User: The target is the flagellar assembly factor FliW from Campylobacterota: MQYQVKSTILGFESVECVELNEIDELFSTLRSCDGSVSFTLVNPYALREYSFNLPIAVRVLLDINEDSKVMVYNIAVIQDPLDESCINFLAPLIFNQDNATMAQAVLDVKNHPGLGLAEPIKKFKA

The starting design is an 84-residue minibinder: MSEALRRAVRDQLRLTRSALRRLRRAVDAGEPPSERDAGQAAYFLGFFEVPYAEAGYDLRNARGDIDLRERRVDEREERLRAAQ

Folding the sequences together gives this model.
Amino acid sequence: MQYQVKSTILGFESVECVELNEIDELFSTLRSCDGSVSFTLVNPYALREYSFNLPIAVRVLLDINEDSKVMVYNIAVIQDPLDESCINFLAPLIFNQDNATMAQAVLDVKNHPGLGLAEPIKKFKA
Amino acid sequence: MSEALRRAVRDQLRLTRSALRRLRRAVDAGEPPSERDAGQAAYFLGFFEVPYAEAGYDLRNARGDIDLRERRVDEREERLRAAQ
């Protein structure tokens, strides 16, 4: 399940192709197609209510419309213990499954006061 | 921990160490890190801290932060290995 990167992941601008692989309901991996870079992703809908204003530029870049099959994941930094792993809810990765494209959306903190840059998984358990 | 998740953690630790080495090279050269290197370090380290681009331009603070973060990576790798 490979995707073309249409708007770069911050710090990884040379990554233009990625492969998404599910581990379980909560975790996935995202690998560059050459295998040189790997990210751990979290499904936010397994943890919390999660909504945001998709920037118009991202919607245009990914050709998203009402009928598009869109997936949302967040980058996580895995910690020990695992429930202290931290998630960036202000920079979701948006995947359009219909055309195999993806982008990182960077959300405005002012318009999303309930979202943090580094929120631990344990904050959302029970 | 599933085998797939254990591999993901191991890969993340290797990439974190790689990012720290690139930052150290810039600091040792007396130069601010590139935007790419600062961004990769921010991903692996700086979700919890001040944006690394700002820290990277203050080399006195950056060296100490890099040293601390390398110790944390070493400790986590040791725990992961011991849990096998």
């Amino acid at each position: 399940m490979q995707y073309q990167v249409k708007s770069t992941i911050l710090g990884f601008e040379s990554v233009e192709c990625v492969e998404l692989n599910e581990i379980d309901e909560l975790f996935s991996t995202l690998r560059s197609c050459d295998g040189s870079v790997s990210f751990t992703l979290v499904n936010p809908y397994a943890l919390r209510e999660y909504s945001f204003n998709l920037p118009i530029a991202v919607r245009v870049l990914l050709d998203i419309n009402e009928d598009s099959k869109v997936m949302v994941y967040n980058i996580a930094v895995i910690q020990d213990p695992l429930d202290e792993s931290c998630i960036n809810f202000l920079a979701p990765l948006i995947f359009n499954q219909d055309n195999a494209t993806m982008a990182q959306a960077v959300l405005d903190v002012k318009n999303h006061p309930g979202l943090g840059l580094a929120e631990p998984i344990k904050k959302f358990k029970a | 921990m599933s085998e797939a998740l254990r591999r993901a953690v191991r890969d993340q630790l290797r990439l974190t160490r790689s990012a720290l080495r690139r930052l150290r090279r810039a600091v040792d050269a007396g130069e601010p890190p590139s935007e790419r290197d600062a961004g990769q370090a921010a991903y692996f380290l700086g979700f919890f801290e001040v944006p690394y681009a700002e820290a990277g331009y203050d080399l006195r603070n950056a060296r100490g932060d890099i040293d601390l973060r390398e110790r944390r990576v070493d400790e986590r790798e040791e725990r992961l290995r011991a849990a096998q």

Where do the two meet?

Model: The site is largely strands and loops. The binder's first helix lies against the target's I23, F27, R31, V37 and S38, and reaches V77, I78 and L82. Its second helix covers the target's G11, F12, F39 and I75, and its third meets the target's I78, Q79 and D80. All structures and binding effects here are computed, not measured.

User: What does V9L do in the binder's first helix?

Model: Predicted binding is about the same. Leucine rests against the target's I78 just as valine does, so the extra carbon finds no new partner, while the binder's Q40 stops packing against the target's G11. The starting design remains the parent sequence.

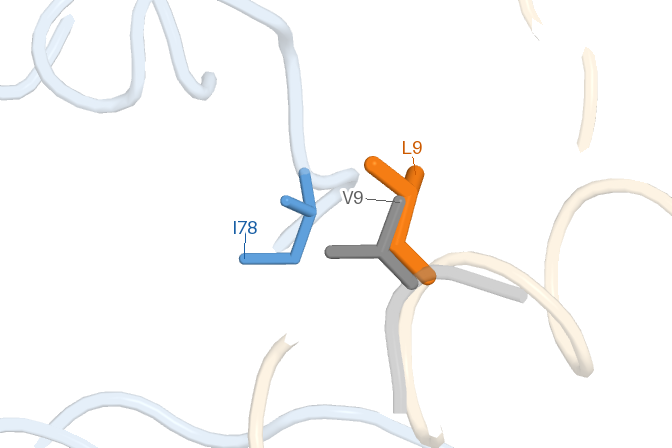
V9L beside the target's I78, with the old side chain in gray, the new one in orange and target residues in blue. Here and below, any dashes link polar atoms that lie close in one sampled model; the text follows the consensus of the predictions, so the two can differ.

User: And D11E, in the same helix?

Model: It ranks worse and is dropped. The binder's D11 forms a salt bridge with the target's R31, and with glutamate the complex has no reliable predicted arrangement. The charge is unchanged, which suggests that the length of the side chain matters too.

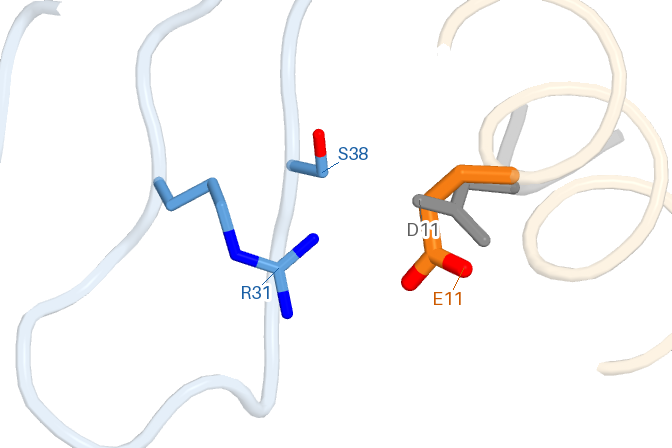
D11E with the target's R31 and S38.

User: What about D11G?

Model: This also ranks worse, again without a trustworthy placement of the binder. Glycine removes the carboxylate that pairs with the target's R31 and tends to loosen helices. Either could be responsible, and D11 stays.

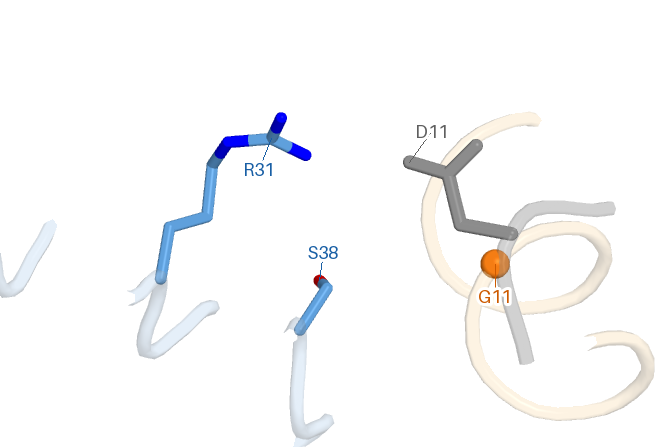
D11G near the target's R31 and S38.

User: How does Q40F fare in the second helix?

Model: The mutation is expected to hurt and is not kept. The binder's Q40 hydrogen-bonds to the backbone of the target's G11 and lies against both G11 and F12. A phenyl ring cannot make that bond, a plausible cause, though the variant's modelled position is too uncertain to inspect.

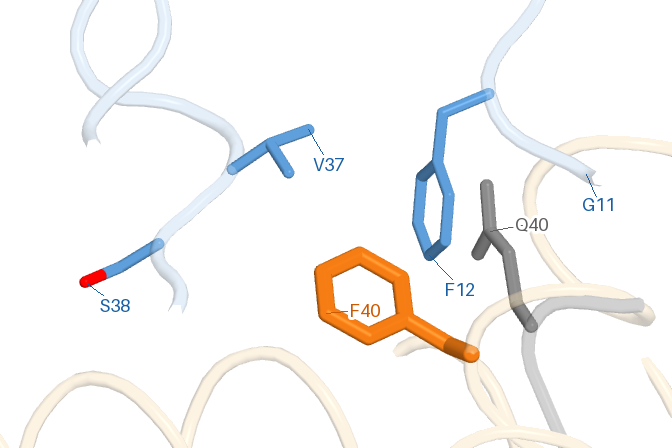
Q40F with the target's G11, F12, V37 and S38.

User: What happens with L15Q, in the first helix?

Model: The modelled interface improves, and this variant becomes the parent sequence. Leucine simply touches the target's V37 and S38. Glutamine keeps those contacts and adds hydrogen bonds to the backbone and side chain of S38. An amide seems to make use of polar groups on this strand that leucine cannot engage.

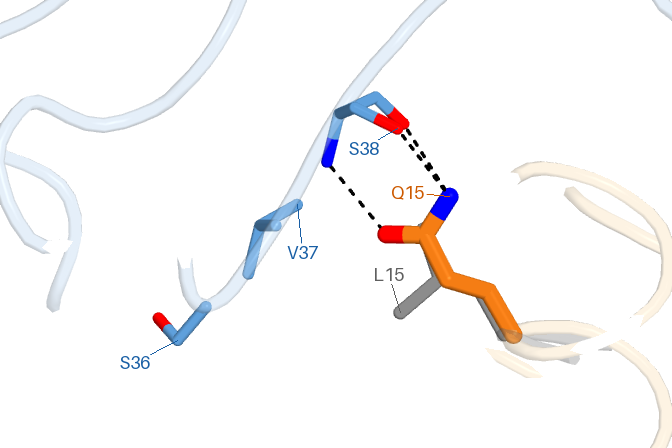
L15Q against the target's S36, V37 and S38.

User: What is the effect of A4P, near the start of that helix?

Model: The ranking barely moves, so the parent sequence stands. Proline touches the target's I23, as alanine does. It usually disrupts helices but is often tolerated in their first turn, which may apply here.

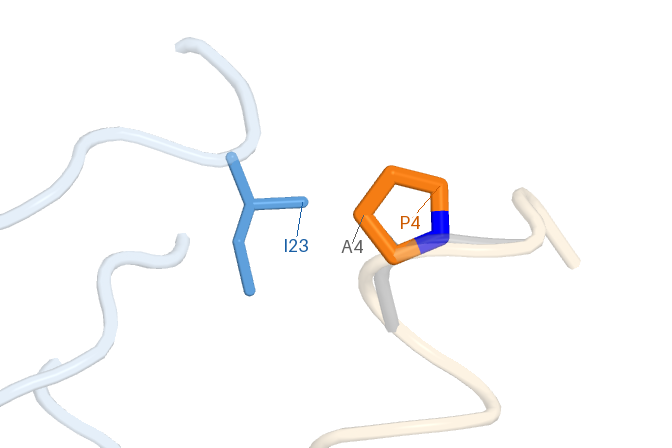
A4P next to the target's I23.

User: And A4I?

Model: This variant is predicted to bind worse, so A4 stays. Isoleucine still meets the target's I23, and the binder's R76 even gains a hydrogen bond to the target's Q79. The contacts do not explain the decline, although a bulkier, branched side chain may fit less comfortably than alanine or proline.

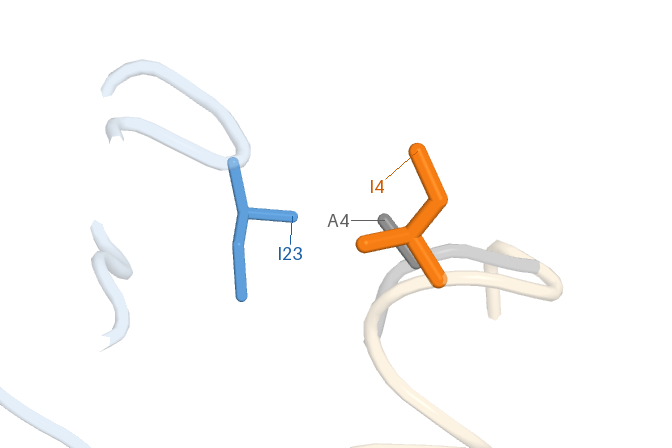
A4I next to the target's I23.

User: What does Y43Q do in the second helix?

Model: Predicted binding is stronger, and Y43Q joins L15Q in the parent sequence. Tyrosine lies against the target's F12, F39, I75 and V77 and hydrogen-bonds to the backbone of its A76. Glutamine keeps F12 but turns to the target's L10, touching it and bonding to its backbone, and also bonds to the target's Q104.

Elsewhere, the binder's F44 takes up the contact with F39, its L5 meets the target's L82 and its R76 meets the target's Q79. The binder's Q12 loses its contact with V77 and its bond to the target's I78 backbone. The new polar partners probably outweigh the lost aromatic packing.

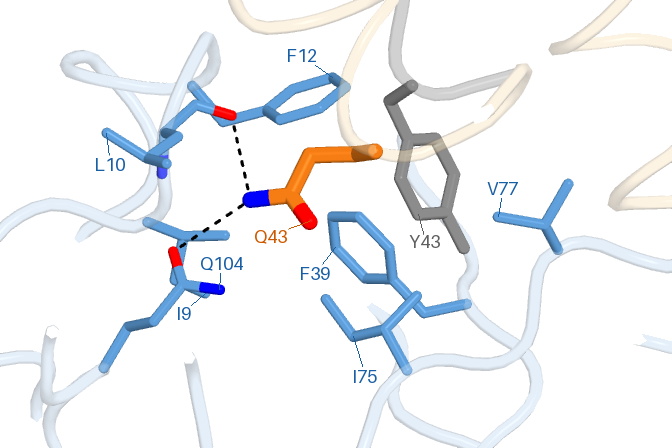
Y43Q among the target's L10, F12, F39, I75, V77 and Q104.

User: How about M1R, at the binder's N-terminus?

Model: The modelled interface deteriorates, and the mutation is discarded. Methionine only grazes the target's L82, whereas arginine lies against the target's D24 and forms a salt bridge. That looks favorable, so the contacts leave the result unexplained. A new charge pair evidently does not guarantee a better prediction.

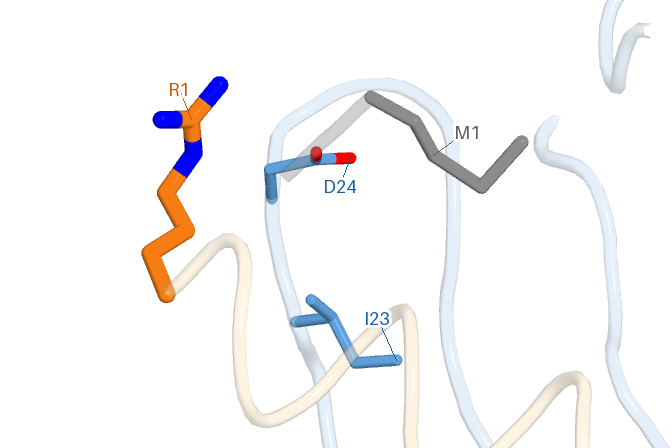
M1R with the target's I23 and D24, the old binder overlaid on the new pose.

User: What does Q15Y do?

Model: It ranks far worse, so Q15 stays. In this parent sequence, glutamine touches the target's V37 and S38 and bonds to the S38 backbone. Tyrosine keeps V37 but bonds to the backbone of the target's S36 instead. The binder's A4, Q43 and R76 lose contact with the target's I23, F12 and D80, respectively, although its Q12 regains the I78 backbone bond. Losses across all three helices suggest that the large ring disturbs how the whole binder sits.

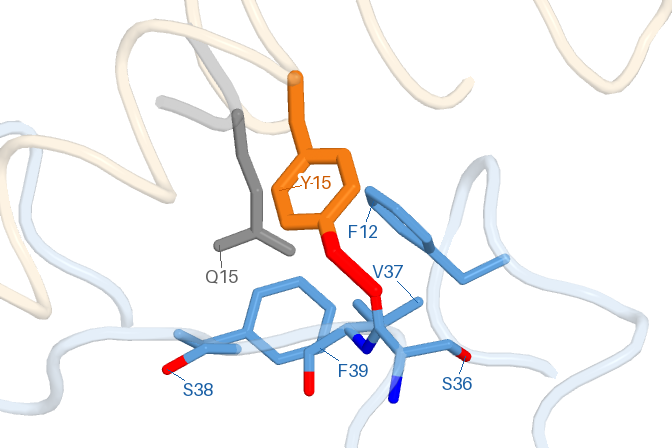
Q15Y with the target's F12 and S36 to F39.

User: And M1L?

Model: Predicted binding is essentially unchanged, and M1 is retained. Leucine settles against the target's L82, which methionine hardly reaches. The binder's Q12 recovers its contacts with the target's V77 and I78 backbone, and its R79 replaces its R76 against the target's D80. These changes bring no net gain.

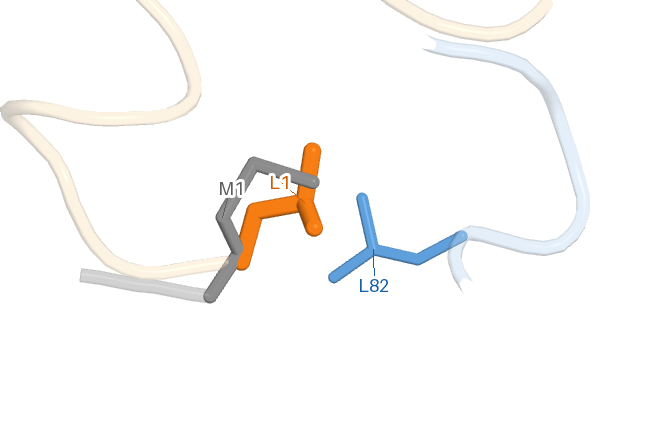
M1L beside the target's L82.

User: What if Q15L restores the original residue?

Model: It ranks about level with the parent sequence, which keeps Q15. Leucine touches the target's V37 and S38 but gives up the S38 backbone bond, and the binder's F48 and R76 lose contact with the target's N88 and D80. Meanwhile, the binder's Q12 regains the target's V77 and I78 backbone, which may compensate.

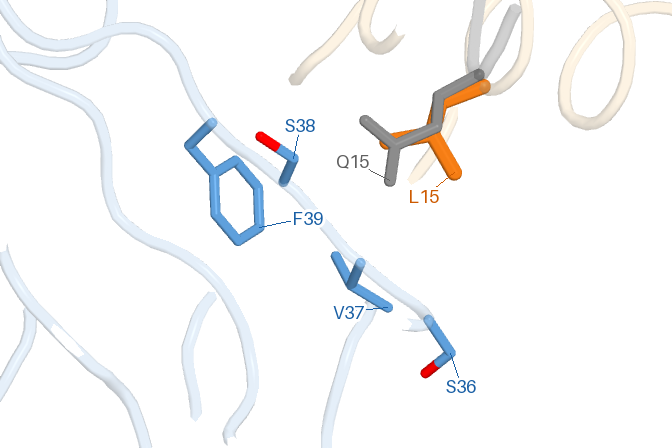
Q15L along the target's S36 to F39.

User: How does R76Q fare in the third helix?

Model: It is predicted to bind better, making the parent sequence L15Q/Y43Q/R76Q. Both side chains lie against the target's Q79 and D80, but arginine bonds to the backbone of the target's I78 and glutamine to that of D80. The binder's Q12 trades its bond to the target's A76 backbone for one to I78 and touches V77 again.

The binder's L5 loses contact with the target's L82, and its R79 loses a salt bridge with D80. Even so, the shorter, neutral amide appears to suit this loop, perhaps by leaving more room for Q12 at I78.

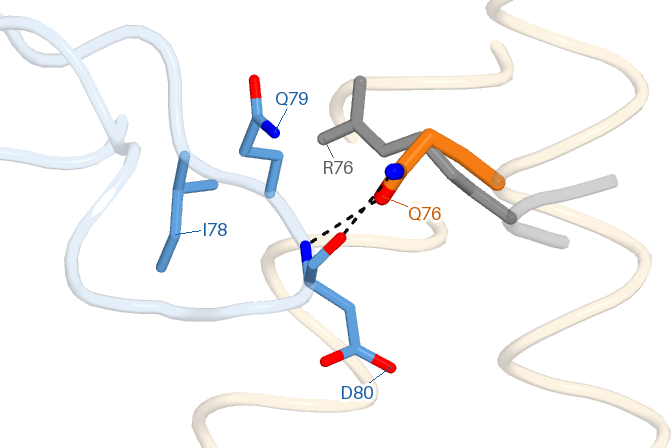
R76Q at the target's I78, Q79 and D80.

User: What about Q76K?

Model: Predicted binding is weaker, so Q76 stays. Lysine still touches the target's Q79 and D80, but swaps the D80 backbone bond for bonds to Q79 and the I78 backbone. The binder's Q12 lets go of the target's V77 and I78 backbone, and its Q15 loses the bond to the target's S38 side chain. The binder's A8 and Q12 gain bonds to the target's T40, and its L5 regains L82, apparently without making up the difference. Both long, positive residues thus rank below glutamine here.

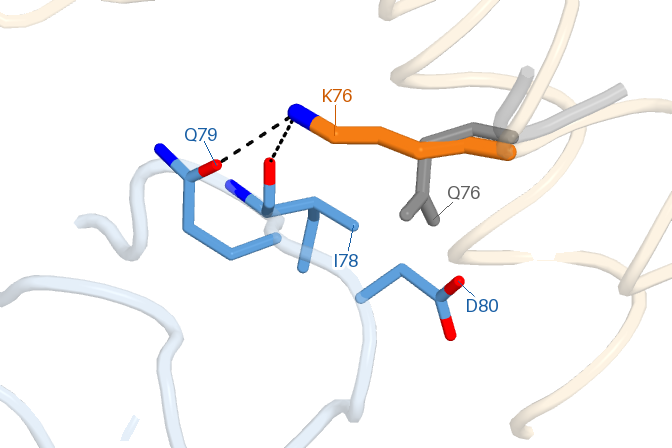
Q76K at the target's I78, Q79 and D80.

User: What does Q15K do?

Model: The ranking holds roughly steady, and the parent sequence is unchanged. Glutamine here touches the target's S38 and bonds to its backbone and side chain. Lysine keeps only the backbone bond, which may be the more useful part. The binder's A8 and F48 gain contacts with the target's I78 and L117, while its D11 loses the R31 salt bridge, its Q12 the I78 backbone bond and its Q43 the F12 contact.

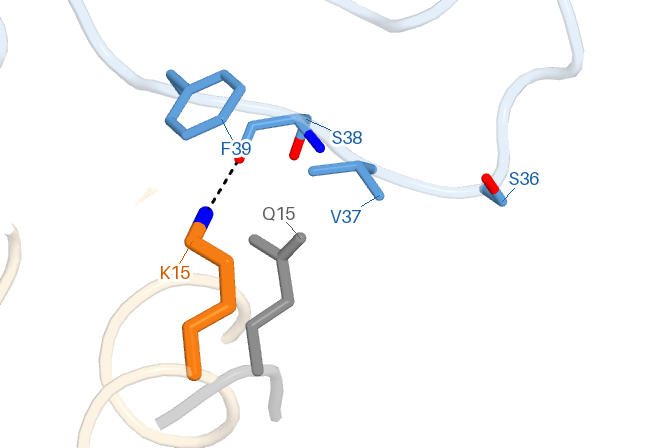
Q15K along the target's S36 to F39.

User: And Q12N, in the first helix?

Model: It makes little difference to predicted binding and is not adopted. Asparagine gives up the target's V77 but still touches I78 and bonds to its backbone, so the shorter amide seems sufficient. The binder's M1 reaches the target's L82, its Q15 trades the S38 side-chain bond for contact with V37, and its Q76 loses the target's Q79.

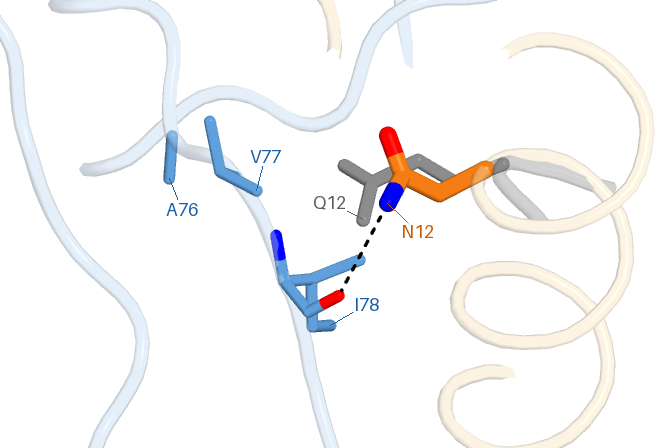
Q12N with the target's A76, V77 and I78.

User: What does Q15L do with R76Q in place?

Model: In this background it is expected to hurt, so Q15 remains. Leucine touches the target's V37 and S38 but loses the hydrogen bonds to S38. Earlier, the same mutation coincides with the binder's Q12 recovering its I78 bond. Here that bond already exists and nothing is gained elsewhere, which may explain the difference.

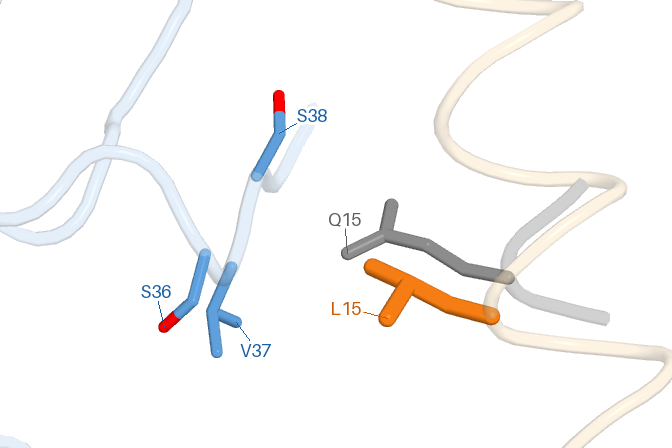
Q15L against the target's S36, V37 and S38.

User: And V9L on this parent sequence?

Model: The modelled interface improves, and V9L is carried forward. Valine and leucine both touch the target's I78 and Q79, and the binder's M1 gains contact with the target's L82. In the starting design, where this mutation is neutral, position 9 reaches only I78. Leucine may fill the space better now that Q79 is also within reach, though the contacts alone do not establish that.

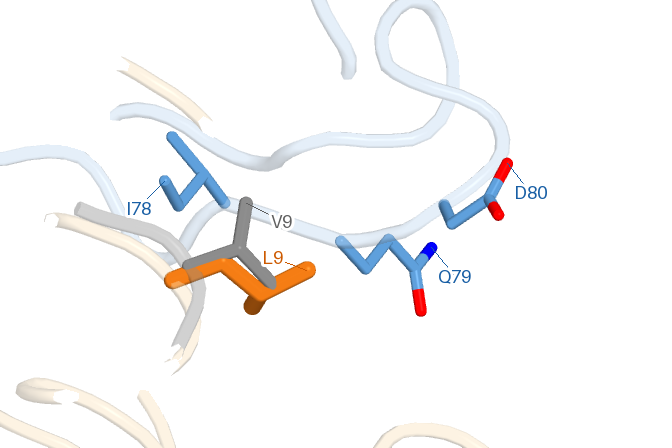
V9L with the target's I78, Q79 and D80.

User: What about A42T, in the second helix?

Model: There is no clear change in ranking, and A42 stays. Alanine and threonine both only brush the target's L10, so the added hydroxyl and methyl groups seem to have little to engage.

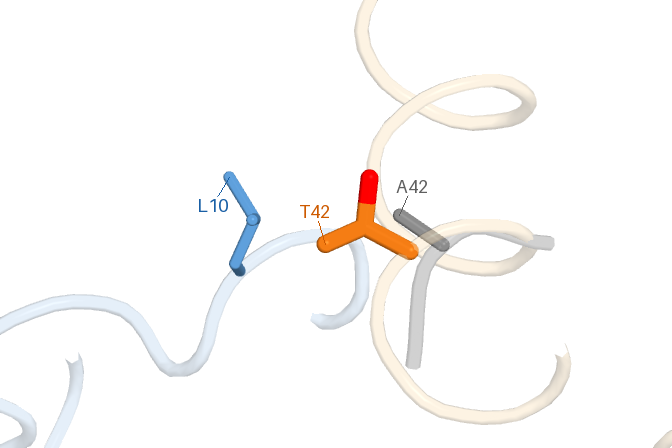
A42T near the target's L10.

User: Which design is best overall?

Model: The V9L/L15Q/Y43Q/R76Q variant ranks far better than the starting design and has a confidently predicted interface. Its sequence is: MSEALRRALRDQLRQTRSALRRLRRAVDAGEPPSERDAGQAAQFLGFFEVPYAEAGYDLRNARGDIDLRERRVDEQEERLRAAQ

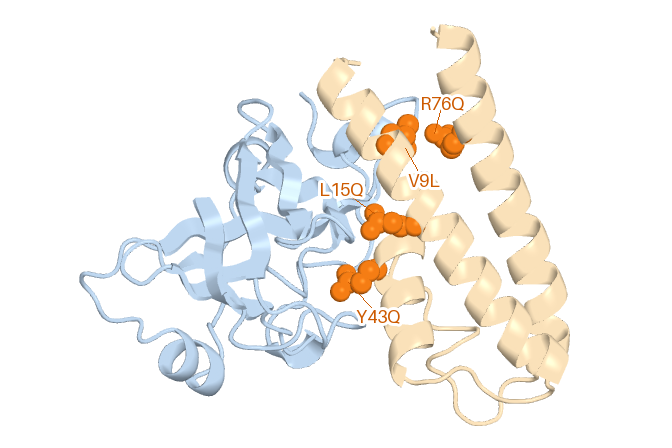
The final complex, with the target in pale blue, the binder in pale orange and the side chains changed by V9L/L15Q/Y43Q/R76Q as orange spheres.

User: What does this target want from a binder?

Model: The predictions favor neutral amides that reach the target's exposed backbone. The binder's Q12 bonds to the target's I78, Q15 to S38, Q40 to G11, Q43 to L10 and Q76 to D80, with Q15 and Q43 also engaging the side chains of the target's S38 and Q104. Asparagine is tolerated at binder position 12 and lysine at 15. Position 11 favors aspartate, facing the target's R31.

Hydrophobic contacts surround these bonds. The binder's L9 meets the target's I78 and Q79, and a compact residue at position 4 meets I23. The binder's L5 lies against the target's I23 and F27, its F44 against F12 and F39, and its F47 against N88 and L117, though no variant tests those three positions.

The predictions disfavor the aromatic residues tried at binder positions 15, 40 and 43, positive side chains at 1 and 76, isoleucine at 4, and glutamate or glycine at 11. Extra contacts do not always improve the ranking, and a mutation that is neutral in one parent sequence can matter in another.